The target was the RHS repeat protein from Segatella.

Target sequence: MIFCKRHIEYKGKDGVPVTLLWSYNYQCPVMKIVGATYNEMKSLSSYVALLGGRNYLPKSILQSIYDIVRNRACQTTAYVYGDRLNLSSVIEPNGYETRYSYDSEGRLESVEDYLGVLHEYSYNFKRK

Starting minibinder sequence: EEEVITFDFSDLGEDDENFDEEFDRAFERFLINQRRIARENPGISRQERLLAFFRFLRRFFRSR

Computed backbone of the complex, before any changes:
């Protein structure tokens, strides 16, 4: 398992294929595609075949794959990672981005979408 | 060289209109939590983290 280079594919409840593309040396999922298999995604862009082995995935490359795949697939979600591979944001199938902010301890501090909606979290650091 | 692991959940009931959105919300929470666990437990192997993802996937589809 630790030596396997893998992506994930599954069929949903009506047999619709869903592909999860991985990057960061196959450590982090970066894209979910509803309506396509992995082989179909490789046919759309050569970047897909090389995606899993990248040490670092620039947001611009992820965005370009997202745009190509979205034009062909039914729905596509992209996962953007920031410092220390924290989930920094999600690009939703409708194109809007939800952003996640973390405190200095790495705990989720806020969630913000295109409407400015905030879920804010407070943590009690005085215990222990 | 490169492999694709395939799961078939097609016999676990019917999709509803919110299935993909519900998956996205649950998966986002899973991703946030797994990164936190990895930071707090640096000895956790990549295999253990991948197995946690497989468990998430199975639980999500079973709860539906």
């Amino acid at each position: 398992m630790i030596f396997c280079k893998r992506h994930i594919e599954y069929k949903g409840k009506d047999g619709v294929p869903v592909t999860l593309l991985w990057s960061y040396n196959y450590q982090c999922p970066v894209m979910k595609i509803v309506g396509a298999t992995y082989n179909e995604m490789k046919s759309l862009s050569s970047y897909v075949a090389l995606l899993g082995g990248r040490n670092y995935l620039p947001k611009s490359i992820l965005q370009s794959i997202y745009d190509i795949v979205r034009n062909r697939a039914c729905q596509t979600t992209a996962y953007v990672y920031g410092d220390r591979l924290n989930l920094s944001s999600v690009i939703e199938p409708n194109g809007y981005e939800t952003r996640y902010s973390y405190d200095s301890e790495g705990r989720l501090e806020s969630v913000e979408d295109y409407l400015g909606v905030l879920h804010e979290y407070s943590y009690n650091f005085k215990r222990k | 060289e490169e492999e694709v692991i395939t799961f078939d959940f097609s016999d676990l009931g019917e999709d509803d209109e919110n299935f993909d959105e519900e998956f996205d919300r649950a998966f986002e929470r899973f991703l946030i939590n797994q990164r936190r666990i990895a930071r707090e437990n640096p000895g956790i192997s990549r295999q253990e983290r991948l197995l946690a993802f497989f468990r998430f996937l199975r639980r999500f589809f079973r709860s539906r």

All structures were modelled, and every effect on binding was predicted from them rather than measured.

## Variant 1: R64Y

R64Y left predicted binding about the same, and the starting sequence remained the working design. Neither arginine nor tyrosine at the binder's C-terminus made a lasting contact with the target.

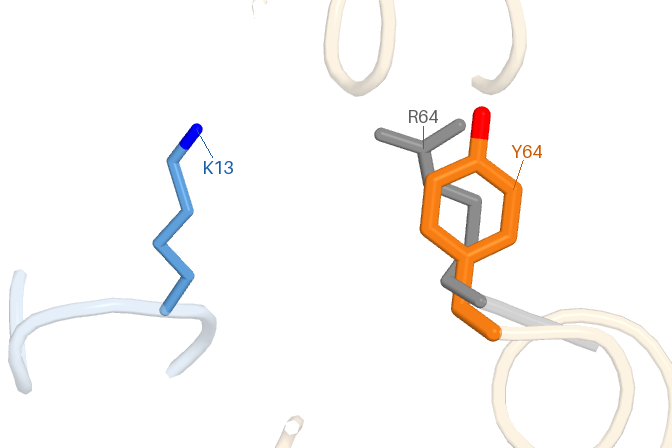
R64Y near target Lys13, with the old side chain in gray, the new one in orange and the target in blue. In every panel, a dashed line is a polar contact in that particular model; a bond that most other predictions lack is treated as absent in the text.

## Variant 2: S10D

S10D was predicted to bind more weakly and was dropped. Binder loop residue Ser10 had only grazed target Lys11, Gly12 and Gly15. The variant could not be placed reliably on the target, so its contacts offered no explanation.

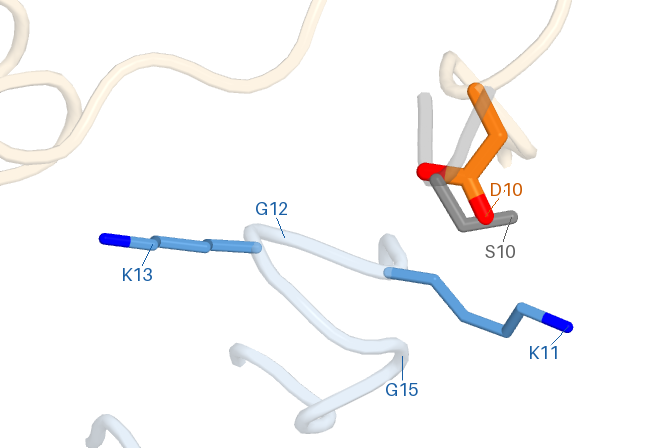
S10D with target Lys11, Gly12, Lys13 and Gly15.

## Variant 3: F9Y/L31F

F9Y/L31F scored far below the working design. Binder Phe9 had rested against target Tyr10 and formed a backbone hydrogen bond with Lys11, while Leu31, in the binder's first helix, had met target Pro29, Tyr79 and Leu87. Larger side chains may have crowded these sites, but no dependable complex emerged and neither change was tested alone.

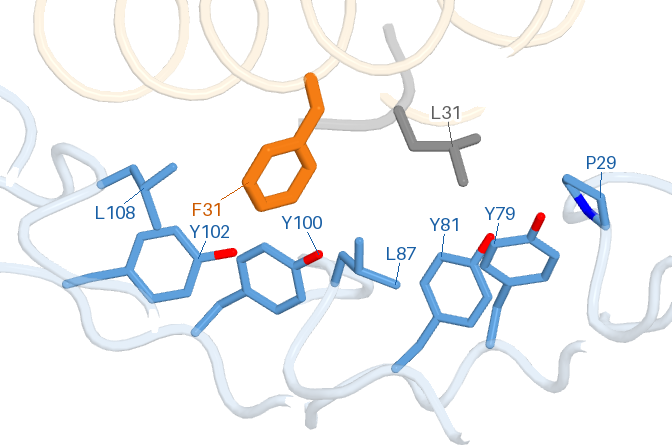
L31F among target residues including Pro29, Tyr79 and Leu87.

## Variant 4: E2D/I5L/S10D/Q47K

E2D/I5L/S10D/Q47K came out behind in the prediction, with an uncertain binding geometry. Binder Glu2 had hydrogen-bonded to target His7, Tyr26 and Tyr38, and binder Ile5 had paired with the target strand at His7 and Glu9. Binder Gln47 had no stable partner. S10D, already unfavorable alone, may have accounted for the loss.

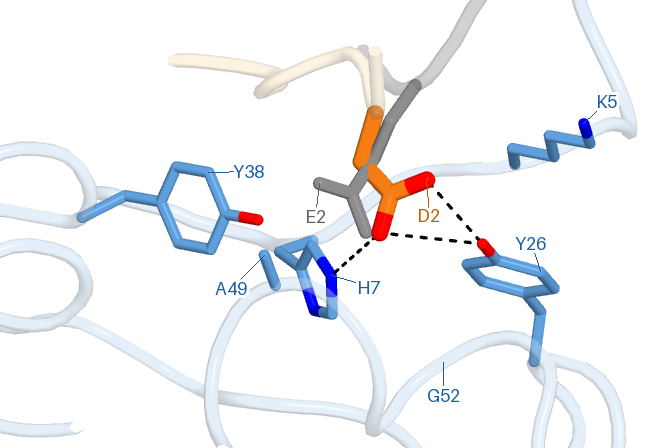
E2D with target Lys5, His7, Tyr26 and Tyr38.

## Variant 5: E2V

E2V scored level with the working design and was not kept. Valine in the binder's N-terminal loop still lay against target His7 and Tyr26 but gave up the hydrogen bonds to them and to Tyr38, suggesting that those bonds contributed little overall.

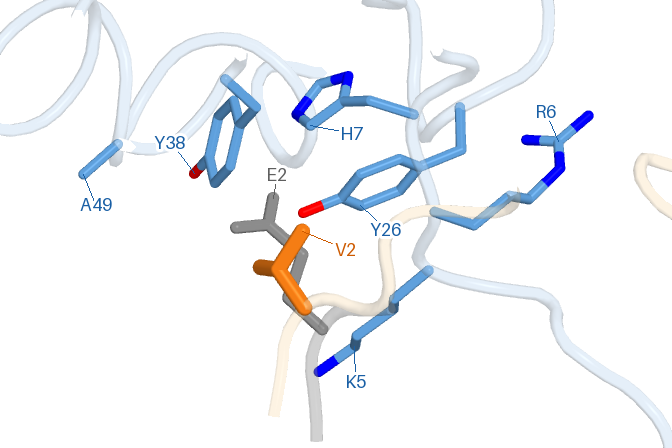
E2V beside target His7, Tyr26 and Tyr38.

## Variant 6: R35F/L50I

R35F/L50I made no appreciable difference to predicted binding and was set aside. Binder Arg35 had touched target Asn86, and phenylalanine also reached Arg84, Tyr102 and Gly106. Position 50, in the binder's second helix, exchanged target Trp22 for Phe3. The changes may each have been neutral or may have offset one another.

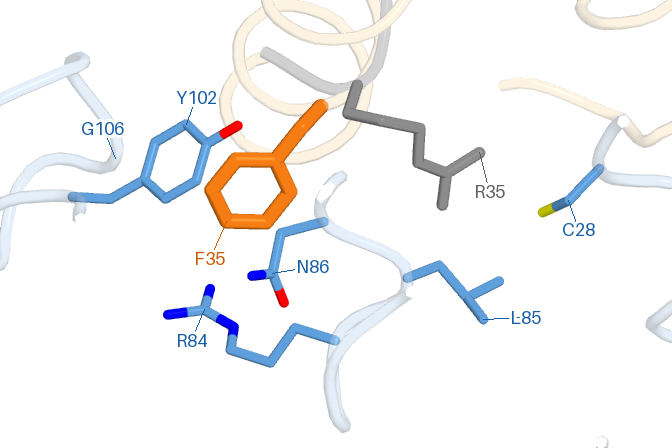
R35F with target Arg84, Asn86, Tyr102 and Gly106.

## Variant 7: I5V/S10D

I5V/S10D was predicted to bind much worse and yielded no reliable complex. Ile5, in the binder's strand, had contacted target Arg6 and Ile8. The loss exceeded that of S10D alone, so shortening this side chain may have compounded the effect of the loop change.

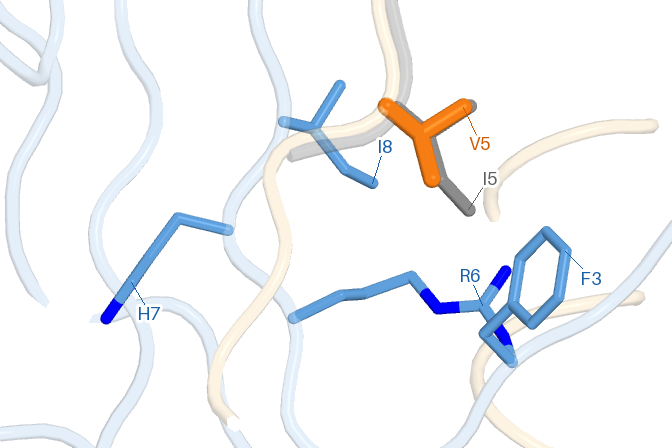
I5V with target Phe3, Arg6, His7 and Ile8.

## Variant 8: F19Q/D24H/E28Y/F53I

F19Q/D24H/E28Y/F53I scored below the working design. It removed binder Glu28's possible repulsion with target Glu92, but also binder Asp24's salt bridge to target Lys32 and the ring of binder Phe53 that met target Ile8 and Trp22. Binder Phe19 had made no persistent contact. With the variant's placement uncertain, no single cause could be identified.

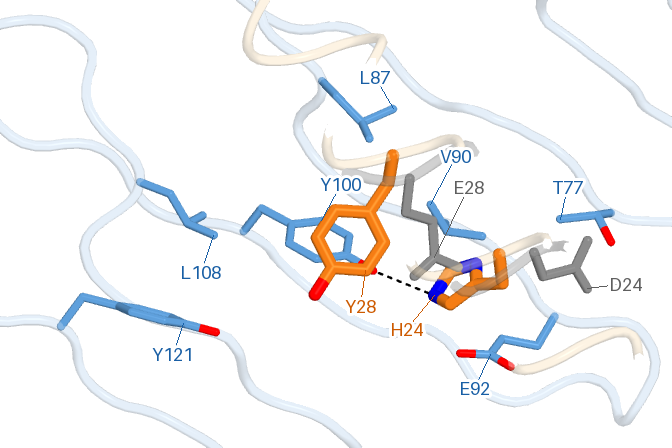
D24H/E28Y with target residues including Val90, Glu92 and Tyr100.

## Variant 9: R46Q/F61Y

R46Q/F61Y was predicted to bind more tightly and became the working design. Both changes lay in the binder's second helix. Arg46 had touched target Gln27, whereas glutamine lay against Cys4 and Tyr26 and hydrogen-bonded to the Asn25 backbone. Binder Tyr61 kept phenylalanine's contact with target Tyr10 and extended to Gly12 and Lys13. The neutral amide's hydrogen bond or the longer aromatic side chain could have helped, but their effects were not separated.

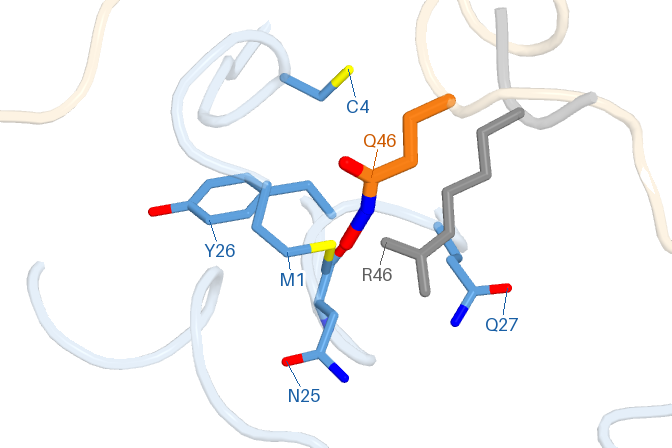
R46Q with target Cys4, Asn25, Tyr26 and Gln27.

## Variant 10: E2F/S10E/F23Y/Q47N

With E2F/S10E/F23Y/Q47N, the binder fell behind the new working design in the prediction. Binder Tyr23 and Asn47 gained hydrogen bonds to target Tyr10 and Arg6, respectively, but position 2 lost its own and Glu10 lost serine's faint contacts. Binder Phe53 also parted from target Trp22, and binder Tyr61 from target Tyr10. The lost aromatic packing may have outweighed the new bonds.

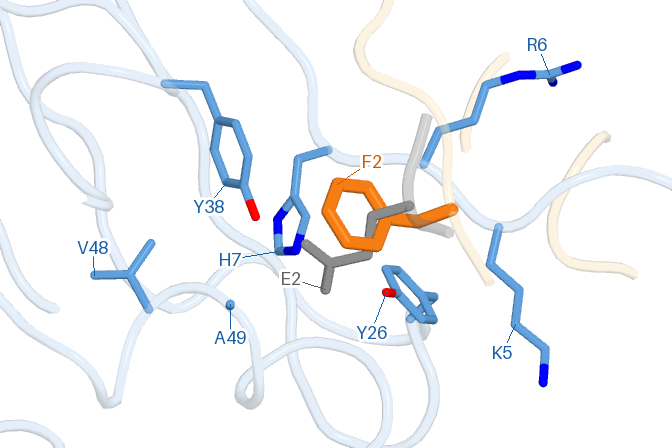
E2F beside target Lys5, His7, Tyr26 and Tyr38.

## Variant 11: E2D/E14D/E28R/Q46R

E2D/E14D/E28R/Q46R came out about even in the prediction and was not adopted. Binder Arg28 turned a like-charge pairing with target Glu92 into a salt bridge, but binder Arg25 lost its bridge to that residue. Restoring Arg46 traded the contacts around target Asn25 for one with Phe3. Binder Asp2 kept hydrogen bonds to target His7 and Tyr26, and binder position 14 stayed peripheral. Gains and losses may have cancelled.

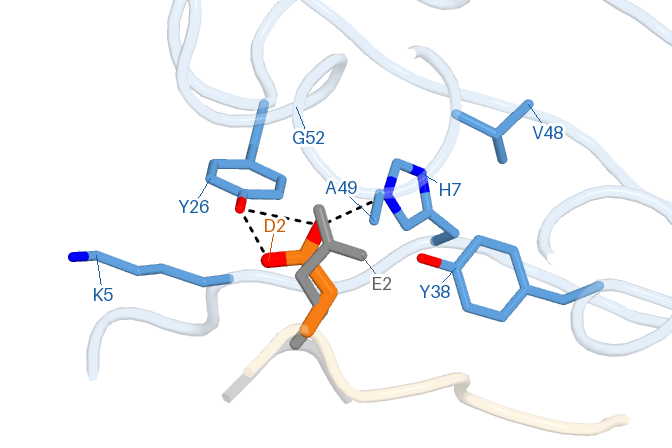
E2D near target His7, Tyr26 and Tyr38.

## Variant 12: I5V

I5V alone was predicted to bind about as well as the working design, which was retained. Valine lost the side-chain contact with target Arg6 but preserved backbone hydrogen bonds to His7 and Glu9. Strand pairing, which suits both of these β-branched residues, appeared to matter more than isoleucine's extra carbon.

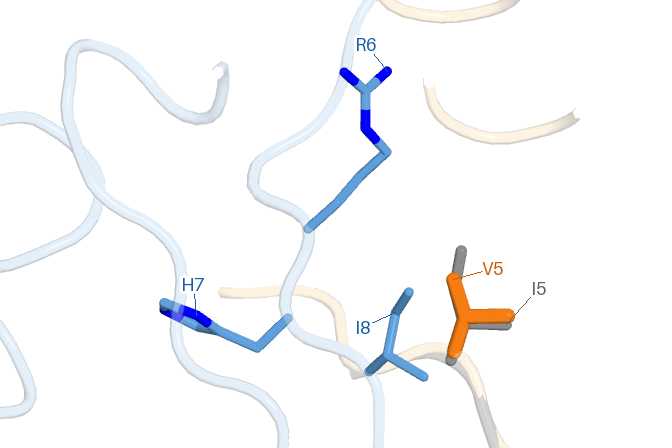
I5V alongside target Arg6, His7 and Ile8.

## Variant 13: L12Q

L12Q scored on a par with the working design and was not carried forward. Binder loop residue Leu12 had only brushed target Lys13, and glutamine found no regular partner, consistent with a position at the edge of the interface.

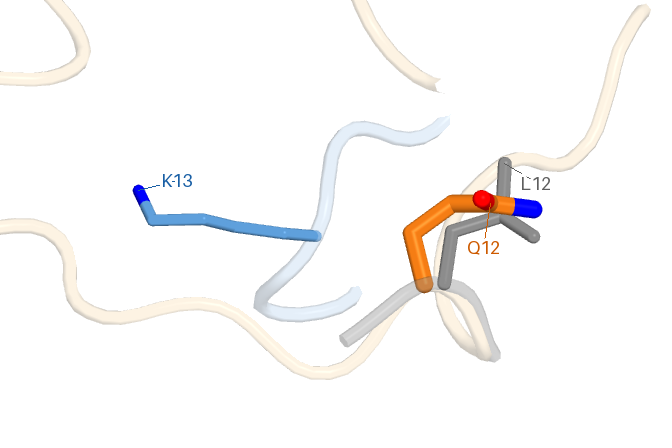
L12Q near target Lys13.

## Variant 14: I5F/E14Y/D20Y/D24Y

I5F/E14Y/D20Y/D24Y was predicted to bind far more weakly, and no trustworthy arrangement was found. Binder Glu14 and Asp20 had scarcely reached the target. Added bulk in the paired strand at binder position 5 and loss of Asp24's salt bridge to target Lys32 were plausible but unproven causes.

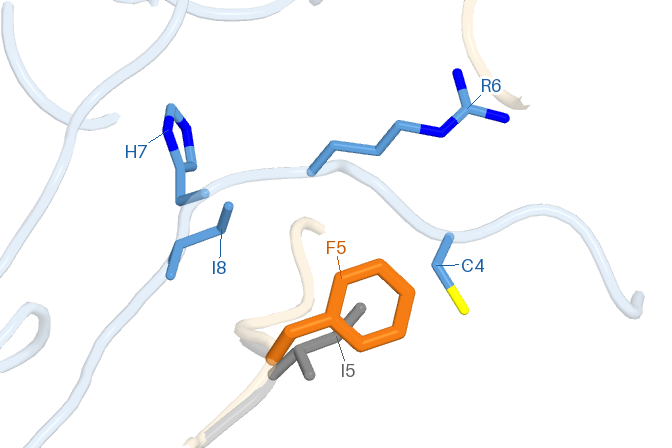
I5F with target Cys4, Arg6, His7 and Ile8.

## Variant 15: E3D/F23T/L50H/F54W

E3D/F23T/L50H/F54W came out behind in the prediction. Binder Asp3 reached target Tyr38 but lost the salt bridge to Arg6 and the backbone bond to Lys5, and binder Thr23 no longer met target Lys32. Binder Leu50 and Phe54 had both touched target Ile8. Neither replacement did, although histidine contacted target Trp22 and Tyr26. Poorer coverage of this nonpolar residue may have contributed.

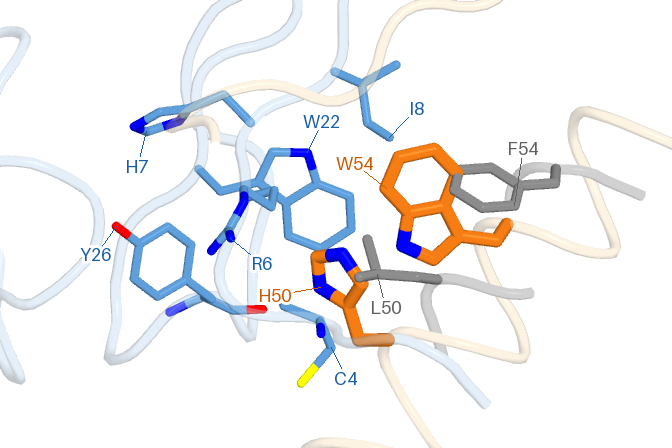
L50H/F54W with target residues including Ile8, Trp22 and Tyr26.

## Variant 16: R35A

Predicted binding was essentially unchanged by R35A, and arginine was retained. From the binder's first helix, it had contacted target Cys28, Tyr81 and Leu85 and hydrogen-bonded to the Leu85 backbone, whereas alanine merely skimmed Leu85 and Asn86. Either those contacts added little, or new hydrogen bonds from binder Gln46 and Arg49 to the target backbone compensated.

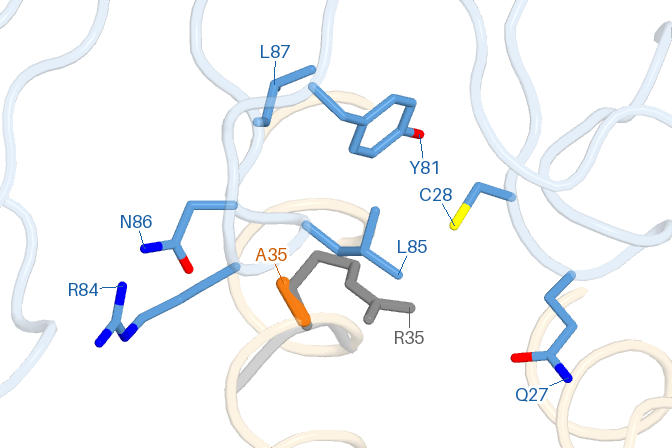
R35A with target Cys28, Tyr81, Leu85 and Asn86.

## Variant 17: S10Y/L12W

S10Y/L12W was predicted to bind worse. The original binder loop residues had lightly touched the target around Lys13, and neither aromatic replacement engaged it consistently. Binder Tyr61 also lost contact with target Gly12 and Lys13, suggesting that bulk in the loop disturbed nearby packing.

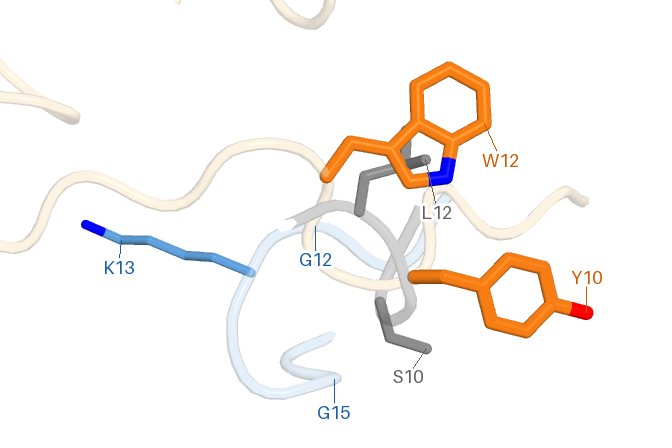
S10Y/L12W near target Gly12, Lys13 and Gly15.

## Variant 18: F53M

F53M scored far above the working design and replaced it. Methionine, in the binder's second helix, touched the same target residues as phenylalanine: Ile8, Leu20 and Trp22. Its flexible side chain may have fitted this hydrophobic patch better than a rigid ring, although the contacts alone did not explain so large a gain. Elsewhere, binder Glu3 exchanged its salt bridge to target Arg6 for a hydrogen bond to Tyr38.

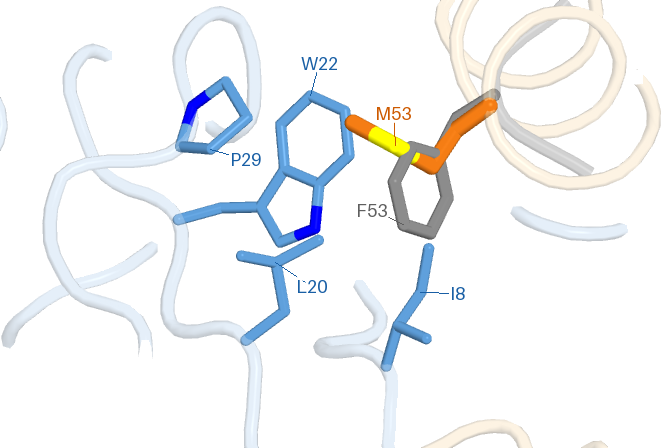
F53M with target Ile8, Leu20, Trp22 and Pro29.

## Variant 19: I5V/F7L/L51R/F54I

I5V/F7L/L51R/F54I was predicted to bind better and was carried forward. Binder Val5 and Leu7 preserved the strand pairing, while the side chain at position 7 shifted from target Ile8 to Tyr10. In the binder's second helix, position 51 remained off the interface, Ile54 came into faint contact with target Ile8, and Met53 additionally reached target Pro29. Smaller side chains may have let the strand and helix settle more favorably, but no single change could be credited.

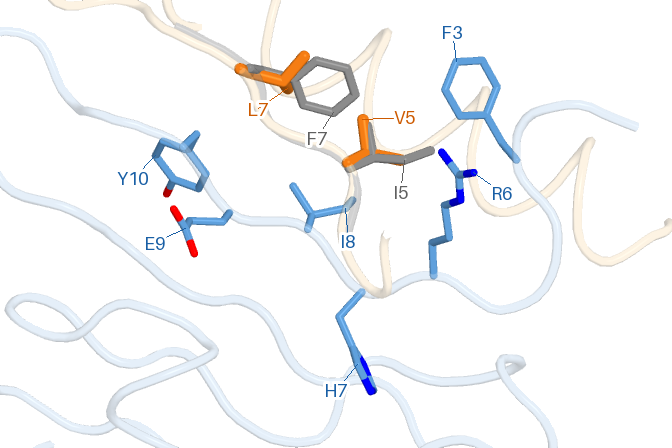
I5V/F7L along target Arg6, His7, Ile8, Glu9 and Tyr10.

## The resulting design

Variant 19 was the best design overall. It carried I5V/F7L/R46Q/L51R/F53M/F54I/F61Y and was predicted to bind far more tightly than the starting minibinder.

Final sequence: EEEVVTLDFSDLGEDDENFDEEFDRAFERFLINQRRIARENPGISQQERLRAMIRFLRRFYRSR

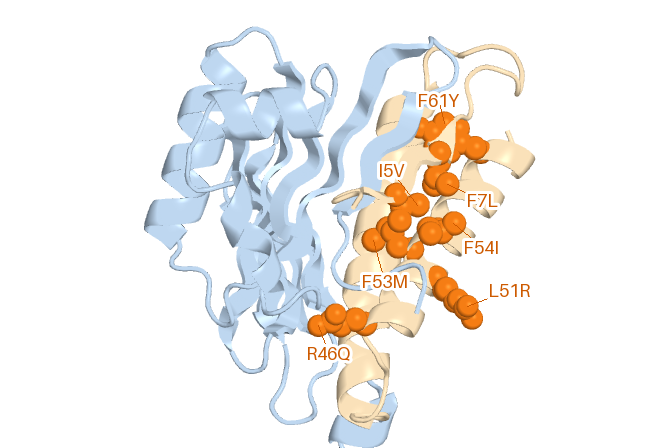
The final complex, with the target in pale blue, the binder in pale orange and the changed side chains as orange spheres.

## What the predictions favored

The predictions favored a binder whose backbone, from residues 3 to 9, paired with the target strand from His7 to Lys11. The best design held valine, leucine and phenylalanine at binder positions 5, 7 and 9. The clearest single preference was for methionine over phenylalanine at binder position 53, facing target Ile8, Leu20 and Trp22. Binder Gln46 and Tyr61 were favored as a pair, offering an amide to the target's Asn25 backbone and an aromatic ring to its Tyr10.

The binder's first helix retained hydrophobic Phe27, Leu31 and Ile32 against the target surface around Tyr79 and Leu87, and acidic Asp24 opposite target Lys32, although none was tested alone. Binder positions 2, 12, 35 and 64 each tolerated a single substitution without gain.

The predictions disfavored aspartate at binder position 10, and every variant that replaced Ser10 fell behind. So did the combinations that put larger aromatic residues at binder positions 5, 9, 12, 31 or 54, or removed Asp24, though individual blame remained uncertain.